The target is a cupredoxin from the bacterium *Vulcanimicrobiota*.

Target sequence: MKKGRIALLVGTCLSLALAGCGGSTAGTGSGSSTPVYVHMNGGNEFLEPTVAVSPGEPVVFVNEDTEPHTVLGYHPSTGKLNPVINGDPAGTPGAGHPVATYTVRLKKPGIYAYYCSVHAVLAKTYGSAVQPAHRPGVHGYPGAMAGEIIVTTDPTLIAQNPASSAKKVLNGYFGG
Starting nanobody, numbered sequentially along the chain shown: EVQLVESGGGLVQAGGSLRLSCVASGITSLSDSVAWYRQPPGNERDWVATIYKGHAIYADSVKGRFTVSRDNAKNTLYLQMNSLEPEDTATYYCWDFFKLIWGQGTLVTVSS

A model of the two together, with the target as the first chain:
């Protein structure tokens, strides 16, 4: 059962069927290859709980913890999962091992909420809305492990990302 | 304990205006990422607008008619609603993304 989500790769090449698509994406290089990093740690939190990116720019979740975490998209207004964000970077067993990451690229402007299902639940509130809450029976920080990504064309908002979001590894215990 | 308290809802004629407020109660302040949602009768709650670090982002259905703003000294988020239409009838909710809390809502009814 191979449910690879990779089948979408050729879609970009298929736009070559348009007269205007010709290689322009191939010639661009990596002019905007500066990822925005979101760090998870043993405090069971996303250290940069709100980050902003341009459409299609990578957001890279970095698990700086020995325990696994998930990164699951959801809609706060309905509690339904949003499968455009769905990652589970593994814990790192020790020094010298590469950190596990999960990369997401979101093309539509908007606001994308996510949470860690290991450490949080989506509690029901008014009118079918949910809010993340600490998962009962899990030790550690009592707050809810959740965050959001803002996808915007406003460069002044993007420039306000936390300085930590520019660096892949923050804790030297976890090797690059 | 922190709660968000919305106010300013009421009955207004189509084409009219209304200003909603959302105040964080207690000793803590609204976070940098706060939003308005609305729930029309019998429907799902929909996103209206977000203000993040002073930058406003709007749903297409309200662009040009609604303005979100905040007053940090009063710890208050505002929604200025102009050119109201019957389709704007809903309970309006405040949401704080960092604190992960909802307000209890304020009802806006727009009559033709």
């Amino acid at each position: 059962m191979k449910k690879g989500r990779i089948a979408l790769l050729v879609g970009t090449c298929l736009s070559l069927a348009l007269a205007g698509c010709g290689g322009s994406t191939a010639g661009t290089g990596s002019g905007s290859s500066t990822p925005v990093y979101v760090h998870m740690n043993g405090g069971n939190e996303f250290l940069e709980p709100t980050v902003a990116v341009s459409p299609g720019e990578p957001v890279v979740f970095v698990n700086e913890d020995t325990e696994p975490h998930t990164v699951l998209g959801y809609h706060p207004s309905t509690g339904k999962l949003n499968p455009v964000i769905n990652g589970d970077p593994a814990g790192t067993p020790g020094a010298g091992h590469p950190v596990a990451t999960y990369t997401v690229r979101l093309k539509k402007p908007g606001i994308y909420a996510y949470y860690c299902s290991v450490h949080a639940v989506l509690a029901k509130t008014y009118g079918s809305a949910v809010q993340p809450a600490h998962r009962p029976g899990v030790h550690g920080y009592p707050g809810a492990m959740a965050g959001e990504i803002i996808v915007t064309t406003d460069p002044t908002l993007i420039a306000q990302n936390p300085a930590s979001s520019a660096k892949k590894v923050l804790n030297g215990y976890f090797g690059g | 304990e922190v709660q968000l308290v919305e106010s300013g809802g009421g009955l207004v004629q189509a084409g009219g205006s209304l200003r909603l407020s959302c105040v964080a109660s207690g000793i803590t302040s609204l976070s940098d990422s706060v939003a308005w949602y609305r729930q029309p009768p019998g429907n799902e709650r929909d996103w209206v607008a977000t203000i993040y670090k002073g930058h406003a982002i709007y749903a297409d259905s309200v662009k040009g008619r609604f303005t979100v703003s905040r007053d940090n000294a009063k710890n208050t988020l505002y929604l200025q609603m102009n050119s109201l239409e019957p389709e704007d009838t809903a309970t309006y909710y405040c949401w704080d993304f960092f604190k992960l809390i909802w307000g209890q809502g304020t009802l806006v009814t727009v009559s033709s």

The structures and binding outcomes described here are all computed predictions; none comes from an assay.

Trial 1 tests Ser33Gln + Lys53Ile + Phe98Ser, in CDR1, CDR2 and CDR3, and the triple mutant is predicted to bind worse than the starting design. In the start, the nanobody's Ser33 hydrogen-bonds to target Glu148, Lys53 hydrogen-bonds to the backbone of target Gln160, and Phe98 lies against target Pro49 and Thr50. The model settles on no reliable pose for the variant, so the new contacts are unknown. Losing the Lys53 bond and the bulk of Phe98 may both matter, but the trial cannot separate them. The start remains the working design.

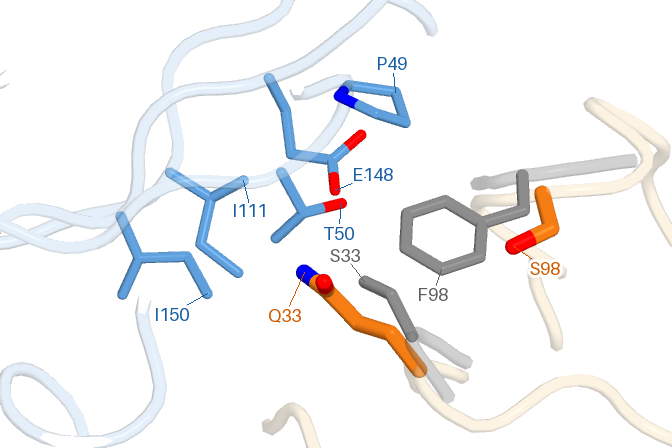
Ser33Gln and Phe98Ser near target residues Pro49, Thr50, Ile111, Glu148 and Ile150, with the old side chains in gray, the new ones in orange and the target's residues in blue. Only one of the repeated predictions is pictured each time, with dashes for its possible hydrogen bonds; a bond that most other predictions lack is treated as absent in the text.

Trial 2 makes one mutation, Tyr52Gln in CDR2, which is a poorer predicted binder. Tyr52 packs against Thr50, Ile150 and Leu157 of the target. Gln52 has no dependable modelled position. A likely reason is that glutamine lacks the aromatic ring that covers this largely apolar patch. The working design does not change.

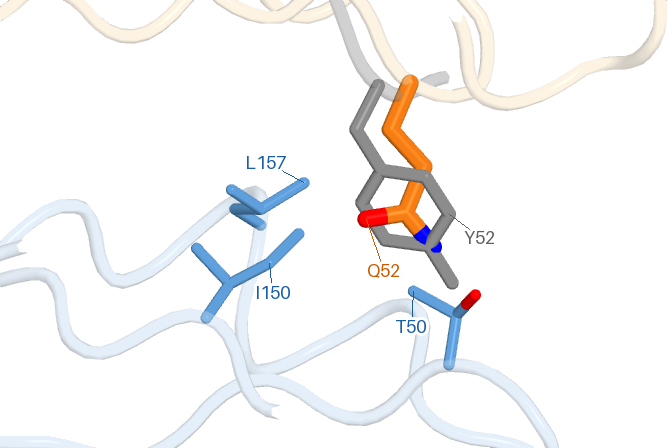
Tyr52Gln beside target residues Thr50, Ile150 and Leu157.

Trial 3 combines Ser33Leu + His55Phe + Leu100Phe, and is expected to be a stronger binder. It becomes the working design, with all three mutations carried forward. In CDR1, Leu33 now packs on target Glu148 in place of the serine's hydrogen bond. In CDR2, Phe55 gives up the histidine's hydrogen bonds to target Asp154 and Gln160, as well as its contact with Thr156, but still packs on Asp154 and Leu157. In CDR3, Phe100 keeps the old leucine's contacts with target Pro132, Ala144 and Ala146, while its backbone gains a hydrogen bond to Gln131. The larger apolar surface may help, though the gain belongs to the set and not to any one member.

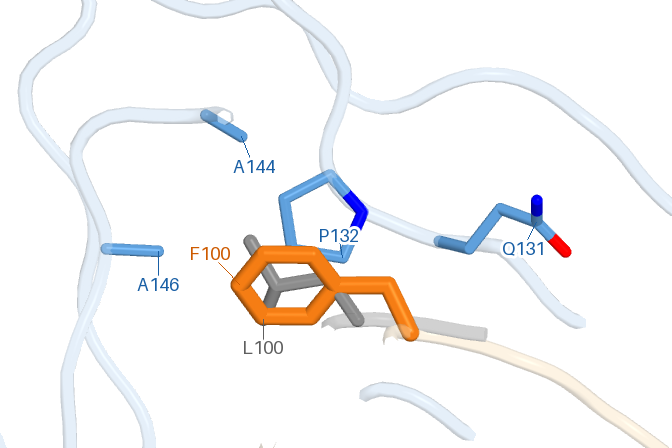
Leu100Phe beside target residues Gln131, Pro132, Ala144 and Ala146.

Trial 4 tests Leu33Thr + Gly54Asp + Phe97Ile, a far worse predicted binder than the working design, which stays in place. Before the change, Leu33 packs on target Glu148, Phe97 in CDR3 packs on target Ile111 and Glu148, and Gly54 in CDR2 has no steady contact. The variant's pose is too uncertain to show what replaces them. Both contacting side chains become smaller, which may cost packing, but the share of each mutation is unknown.

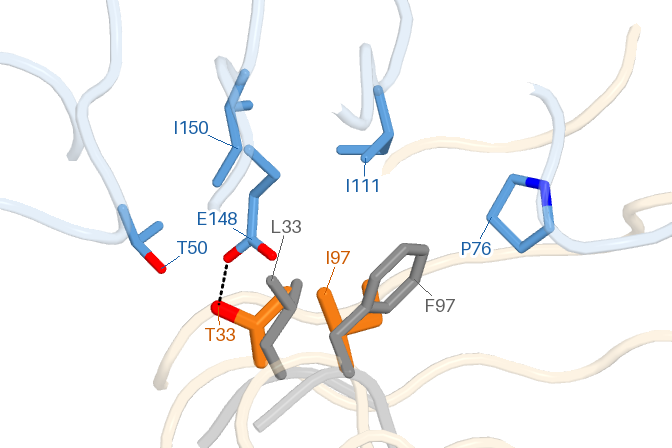
Leu33Thr and Phe97Ile near target residues Thr50, Pro76, Ile111, Glu148 and Ile150.

Trial 5 pairs Leu33Ser + Phe97Ser, and its predicted binding is about equal to that of the working design, which is kept. Ser33 packs on target Thr50 instead of Glu148, and Ser97 trades packing on target Ile111 and Glu148 for a hydrogen bond to Glu148. The whole pose shifts. The nanobody's Tyr52 gains hydrogen bonds to the backbone of target Thr50 and to Asn161, while the framework loses contacts with target Ser77 and Glu44's salt bridge to target Lys80. The new polar contacts may offset the lost ones.

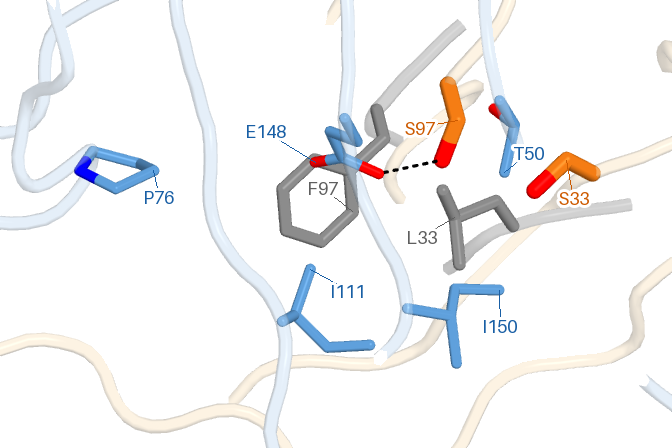
Leu33Ser and Phe97Ser near target residues Thr50, Pro76, Ile111, Glu148 and Ile150.

Trial 6 joins Tyr52Arg + Phe100Asn, and is predicted to bind far worse; the working design holds. The tyrosine's packing on target Thr50, Ile150 and Leu157 is at stake, as is the phenylalanine's on Pro132, Ala144 and Ala146. No trustworthy pose emerges for either replacement. Both swap an aromatic ring for a polar or charged group at a mostly apolar surface, a plausible cause that the pairing leaves undivided.

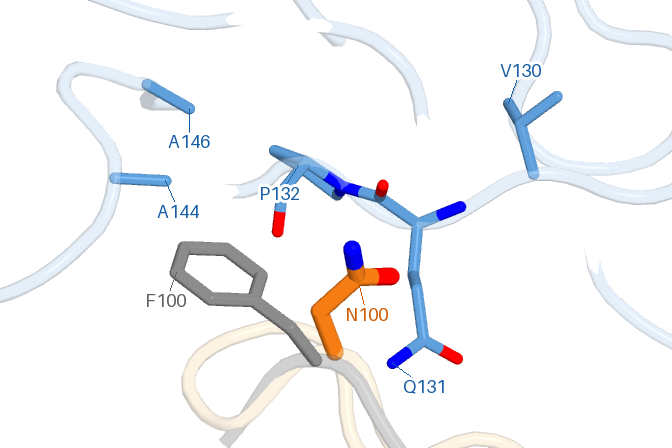
Phe100Asn, laid onto the earlier design's pose, beside target residues Val130, Gln131, Pro132, Ala144 and Ala146.

Trial 7 changes only Phe100Leu, restoring the starting residue in CDR3, and is a poorer predicted binder. Leu100 keeps its backbone hydrogen bond to target Gln131 and its packing on Pro132, but loses Ala144 and Ala146. The smaller side chain probably covers less of this patch. Phe100 stays in the working design.

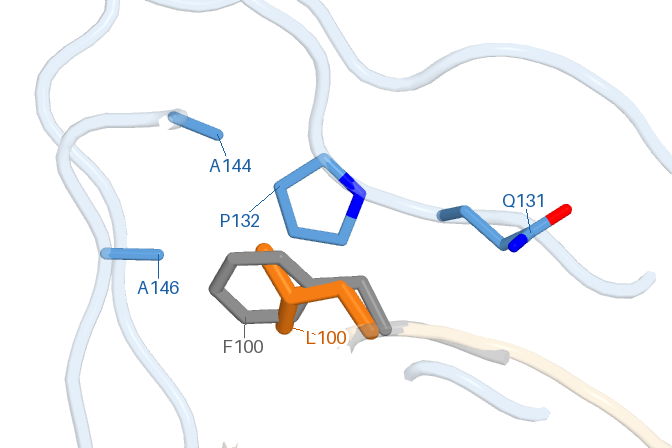
Phe100Leu beside target residues Gln131, Pro132, Ala144 and Ala146.

Trial 8 puts histidine at the same place, Phe100His, and is expected to be a weaker binder. The pose is not reliable enough to list new contacts. Histidine keeps an aromatic ring but is more polar than phenylalanine, which may suit target Pro132, Ala144 and Ala146 less well. The working design is unchanged.

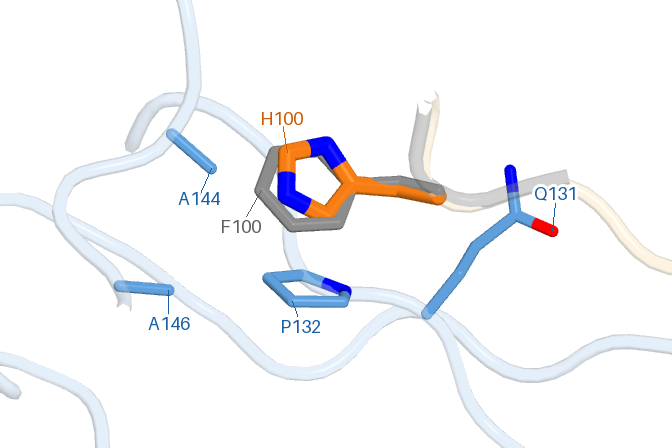
Phe100His, laid onto the earlier design's pose, beside target residues Gln131, Pro132, Ala144 and Ala146.

Trial 9 makes the single mutation Tyr52Leu, and the result is a far poorer predicted binder. The tyrosine's contacts are target Thr50, Ile150 and Leu157; where the leucine would sit is unclear. Because leucine is itself apolar, greasiness alone seems insufficient here, and the aromatic ring is probably what is missed. Tyr52 is retained.

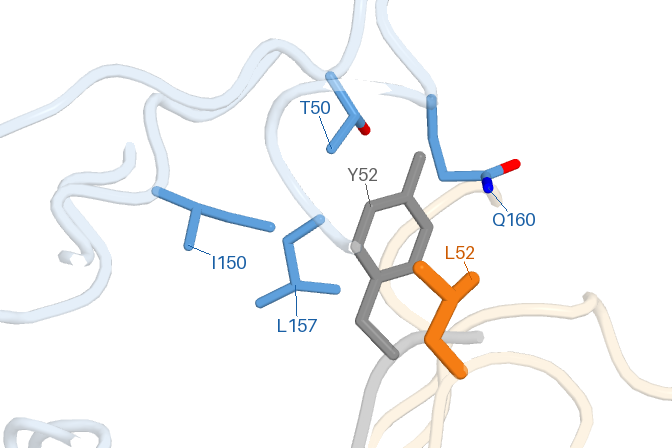
Tyr52Leu beside target residues Thr50, Ile150, Leu157 and Gln160.

Trial 10 tests Leu33Val + Phe55Thr, which is predicted to bind far worse than the working design, so neither mutation is kept. Leu33 packs on target Glu148, and Phe55 on target Asp154 and Leu157. With no firm pose for the variant, the contacts do not explain the size of the drop. Both side chains shrink, but the pair cannot show which change matters.

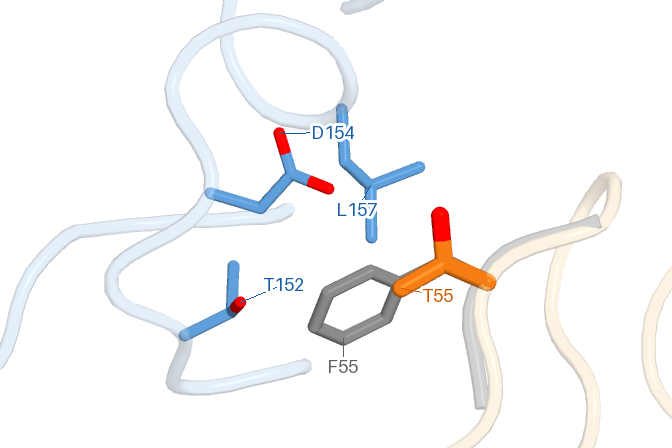
Phe55Thr, laid onto the earlier design's pose, beside target residues Thr152, Asp154 and Leu157.

Trial 11 combines Leu33Asp + Phe100Lys, and is a worse predicted binder; the working design stands. Asp33 forms a hydrogen bond to target Thr50 but brings a negative charge close to target Glu148. Lys100 still packs on target Pro132 and Ala146, yet loses Ala144 and the backbone bond to Gln131. Nearby, the nanobody's Trp95 and Trp102 lose contacts with target Pro76 and Ser77. Repulsion between the two acids is a likely part of the cost.

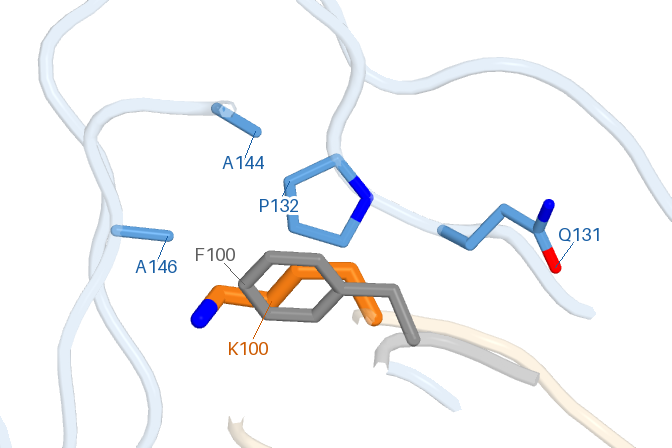
Phe100Lys beside target residues Gln131, Pro132, Ala144 and Ala146.

Trial 12 pairs Tyr52Gly + Phe55Leu in CDR2, and is expected to be a far weaker binder. The working design keeps Tyr52, on target Thr50, Ile150 and Leu157, and Phe55, on Asp154 and Leu157. The variant has no confident placement. Glycine has no side chain to replace the tyrosine's packing, which probably hurts, although the leucine's effect is not isolated.

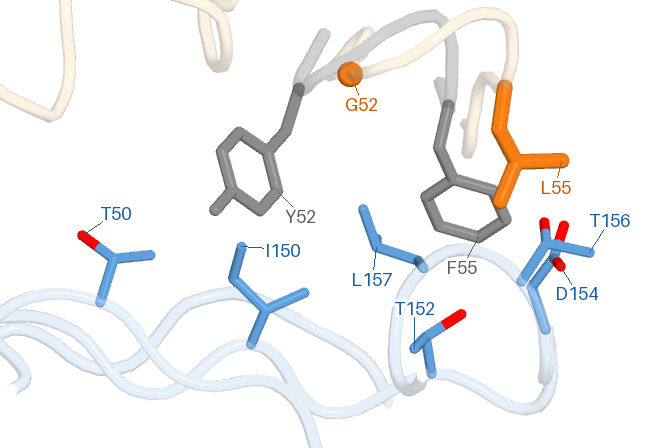
Tyr52Gly and Phe55Leu near target residues Thr50, Ile150, Thr152, Asp154, Thr156 and Leu157.

Trial 13 tries Phe100Ile alone, and is predicted to bind worse. The phenylalanine's packing on target Pro132, Ala144 and Ala146 has no clearly modelled substitute. Isoleucine is apolar but smaller and not aromatic, so it likely fills this patch less fully. Phe100 remains.

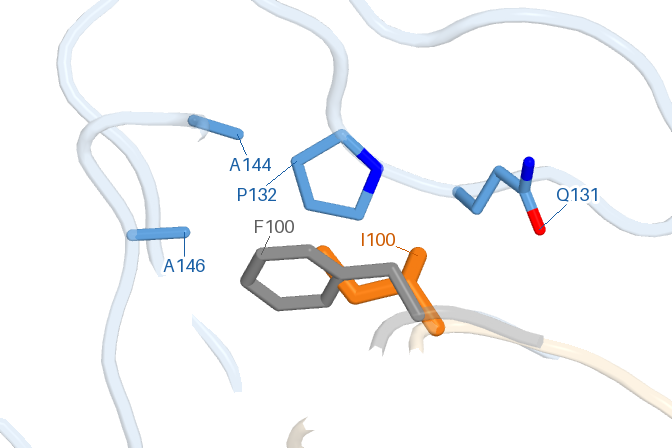
Phe100Ile beside target residues Gln131, Pro132, Ala144 and Ala146.

Trial 14 makes Phe55Thr on its own, and is a better predicted binder, so Thr55 enters the working design. It still packs on target Asp154 and Leu157 and adds a hydrogen bond to Asp154, which phenylalanine's side chain cannot make. The nanobody's Lys53 also gains packing on target Leu157. Since this mutation helps alone, the drop in trial 10 points towards Leu33Val, or to the two together.

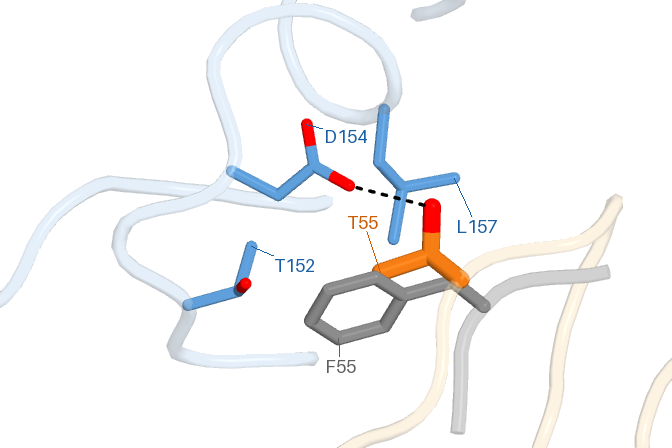
Phe55Thr beside target residues Thr152, Asp154 and Leu157.

Trial 15 joins Thr55His + Phe97Val, and is predicted to bind far better than the working design, which it replaces. His55, the starting residue, packs on target Thr156 and Leu157 but gives up Asp154. Val97 makes only marginal contact with target Ile111 and Glu148. The pose shifts: Leu33 gains target Ile150 and Trp47 gains Pro109, while Tyr37 and Glu44 lose their contacts with Ser77, Thr78 and Lys80. The smaller valine may allow this resettling, but neither mutation is tested alone.

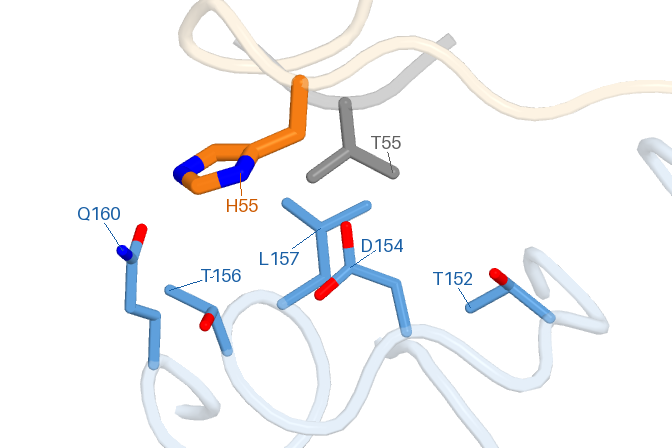
Thr55His beside target residues Thr152, Asp154, Thr156, Leu157 and Gln160.

This last variant is the best overall, and a far better predicted binder than the start. It differs from the start by Ser33Leu, Phe97Val and Leu100Phe.

Final nanobody: EVQLVESGGGLVQAGGSLRLSCVASGITSLSDLVAWYRQPPGNERDWVATIYKGHAIYADSVKGRFTVSRDNAKNTLYLQMNSLEPEDTATYYCWDVFKFIWGQGTLVTVSS

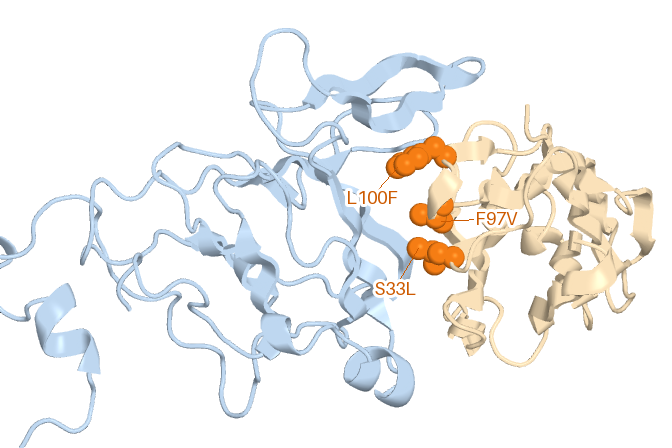
The whole final complex, with the target in pale blue, the nanobody in pale orange and the side chains that differ from the start as orange spheres.

For this target, the predictions favor an apolar, aromatic core on the nanobody. Position 52 gives the clearest lesson: keep tyrosine against target Thr50, Ile150 and Leu157, since glutamine and leucine each lose alone, and arginine and glycine lose in combinations. Position 100 wants phenylalanine against target Gln131 and Pro132; leucine, isoleucine and histidine are each worse there, and asparagine and lysine appear only in losing pairs.

Position 55 is more tolerant. Threonine beats phenylalanine in a direct test, and histidine belongs to the best design, which suggests a side chain with some polarity near target Asp154, Thr156 and Leu157. At position 33, leucine is the favored choice beside target Glu148 and Ile150, but serine, paired with Phe97Ser, comes out about even. Avoid aspartate there, as it sits close to Glu148. Position 97 does not seem to need a large ring, though valine's benefit is not separated from histidine's.

Trp47, Trp95 and Trp102 also line the final interface, against target Pro109 and Gly110, Pro76, and Ser77 respectively. They are never mutated, so keeping them is the cautious choice, not a tested one.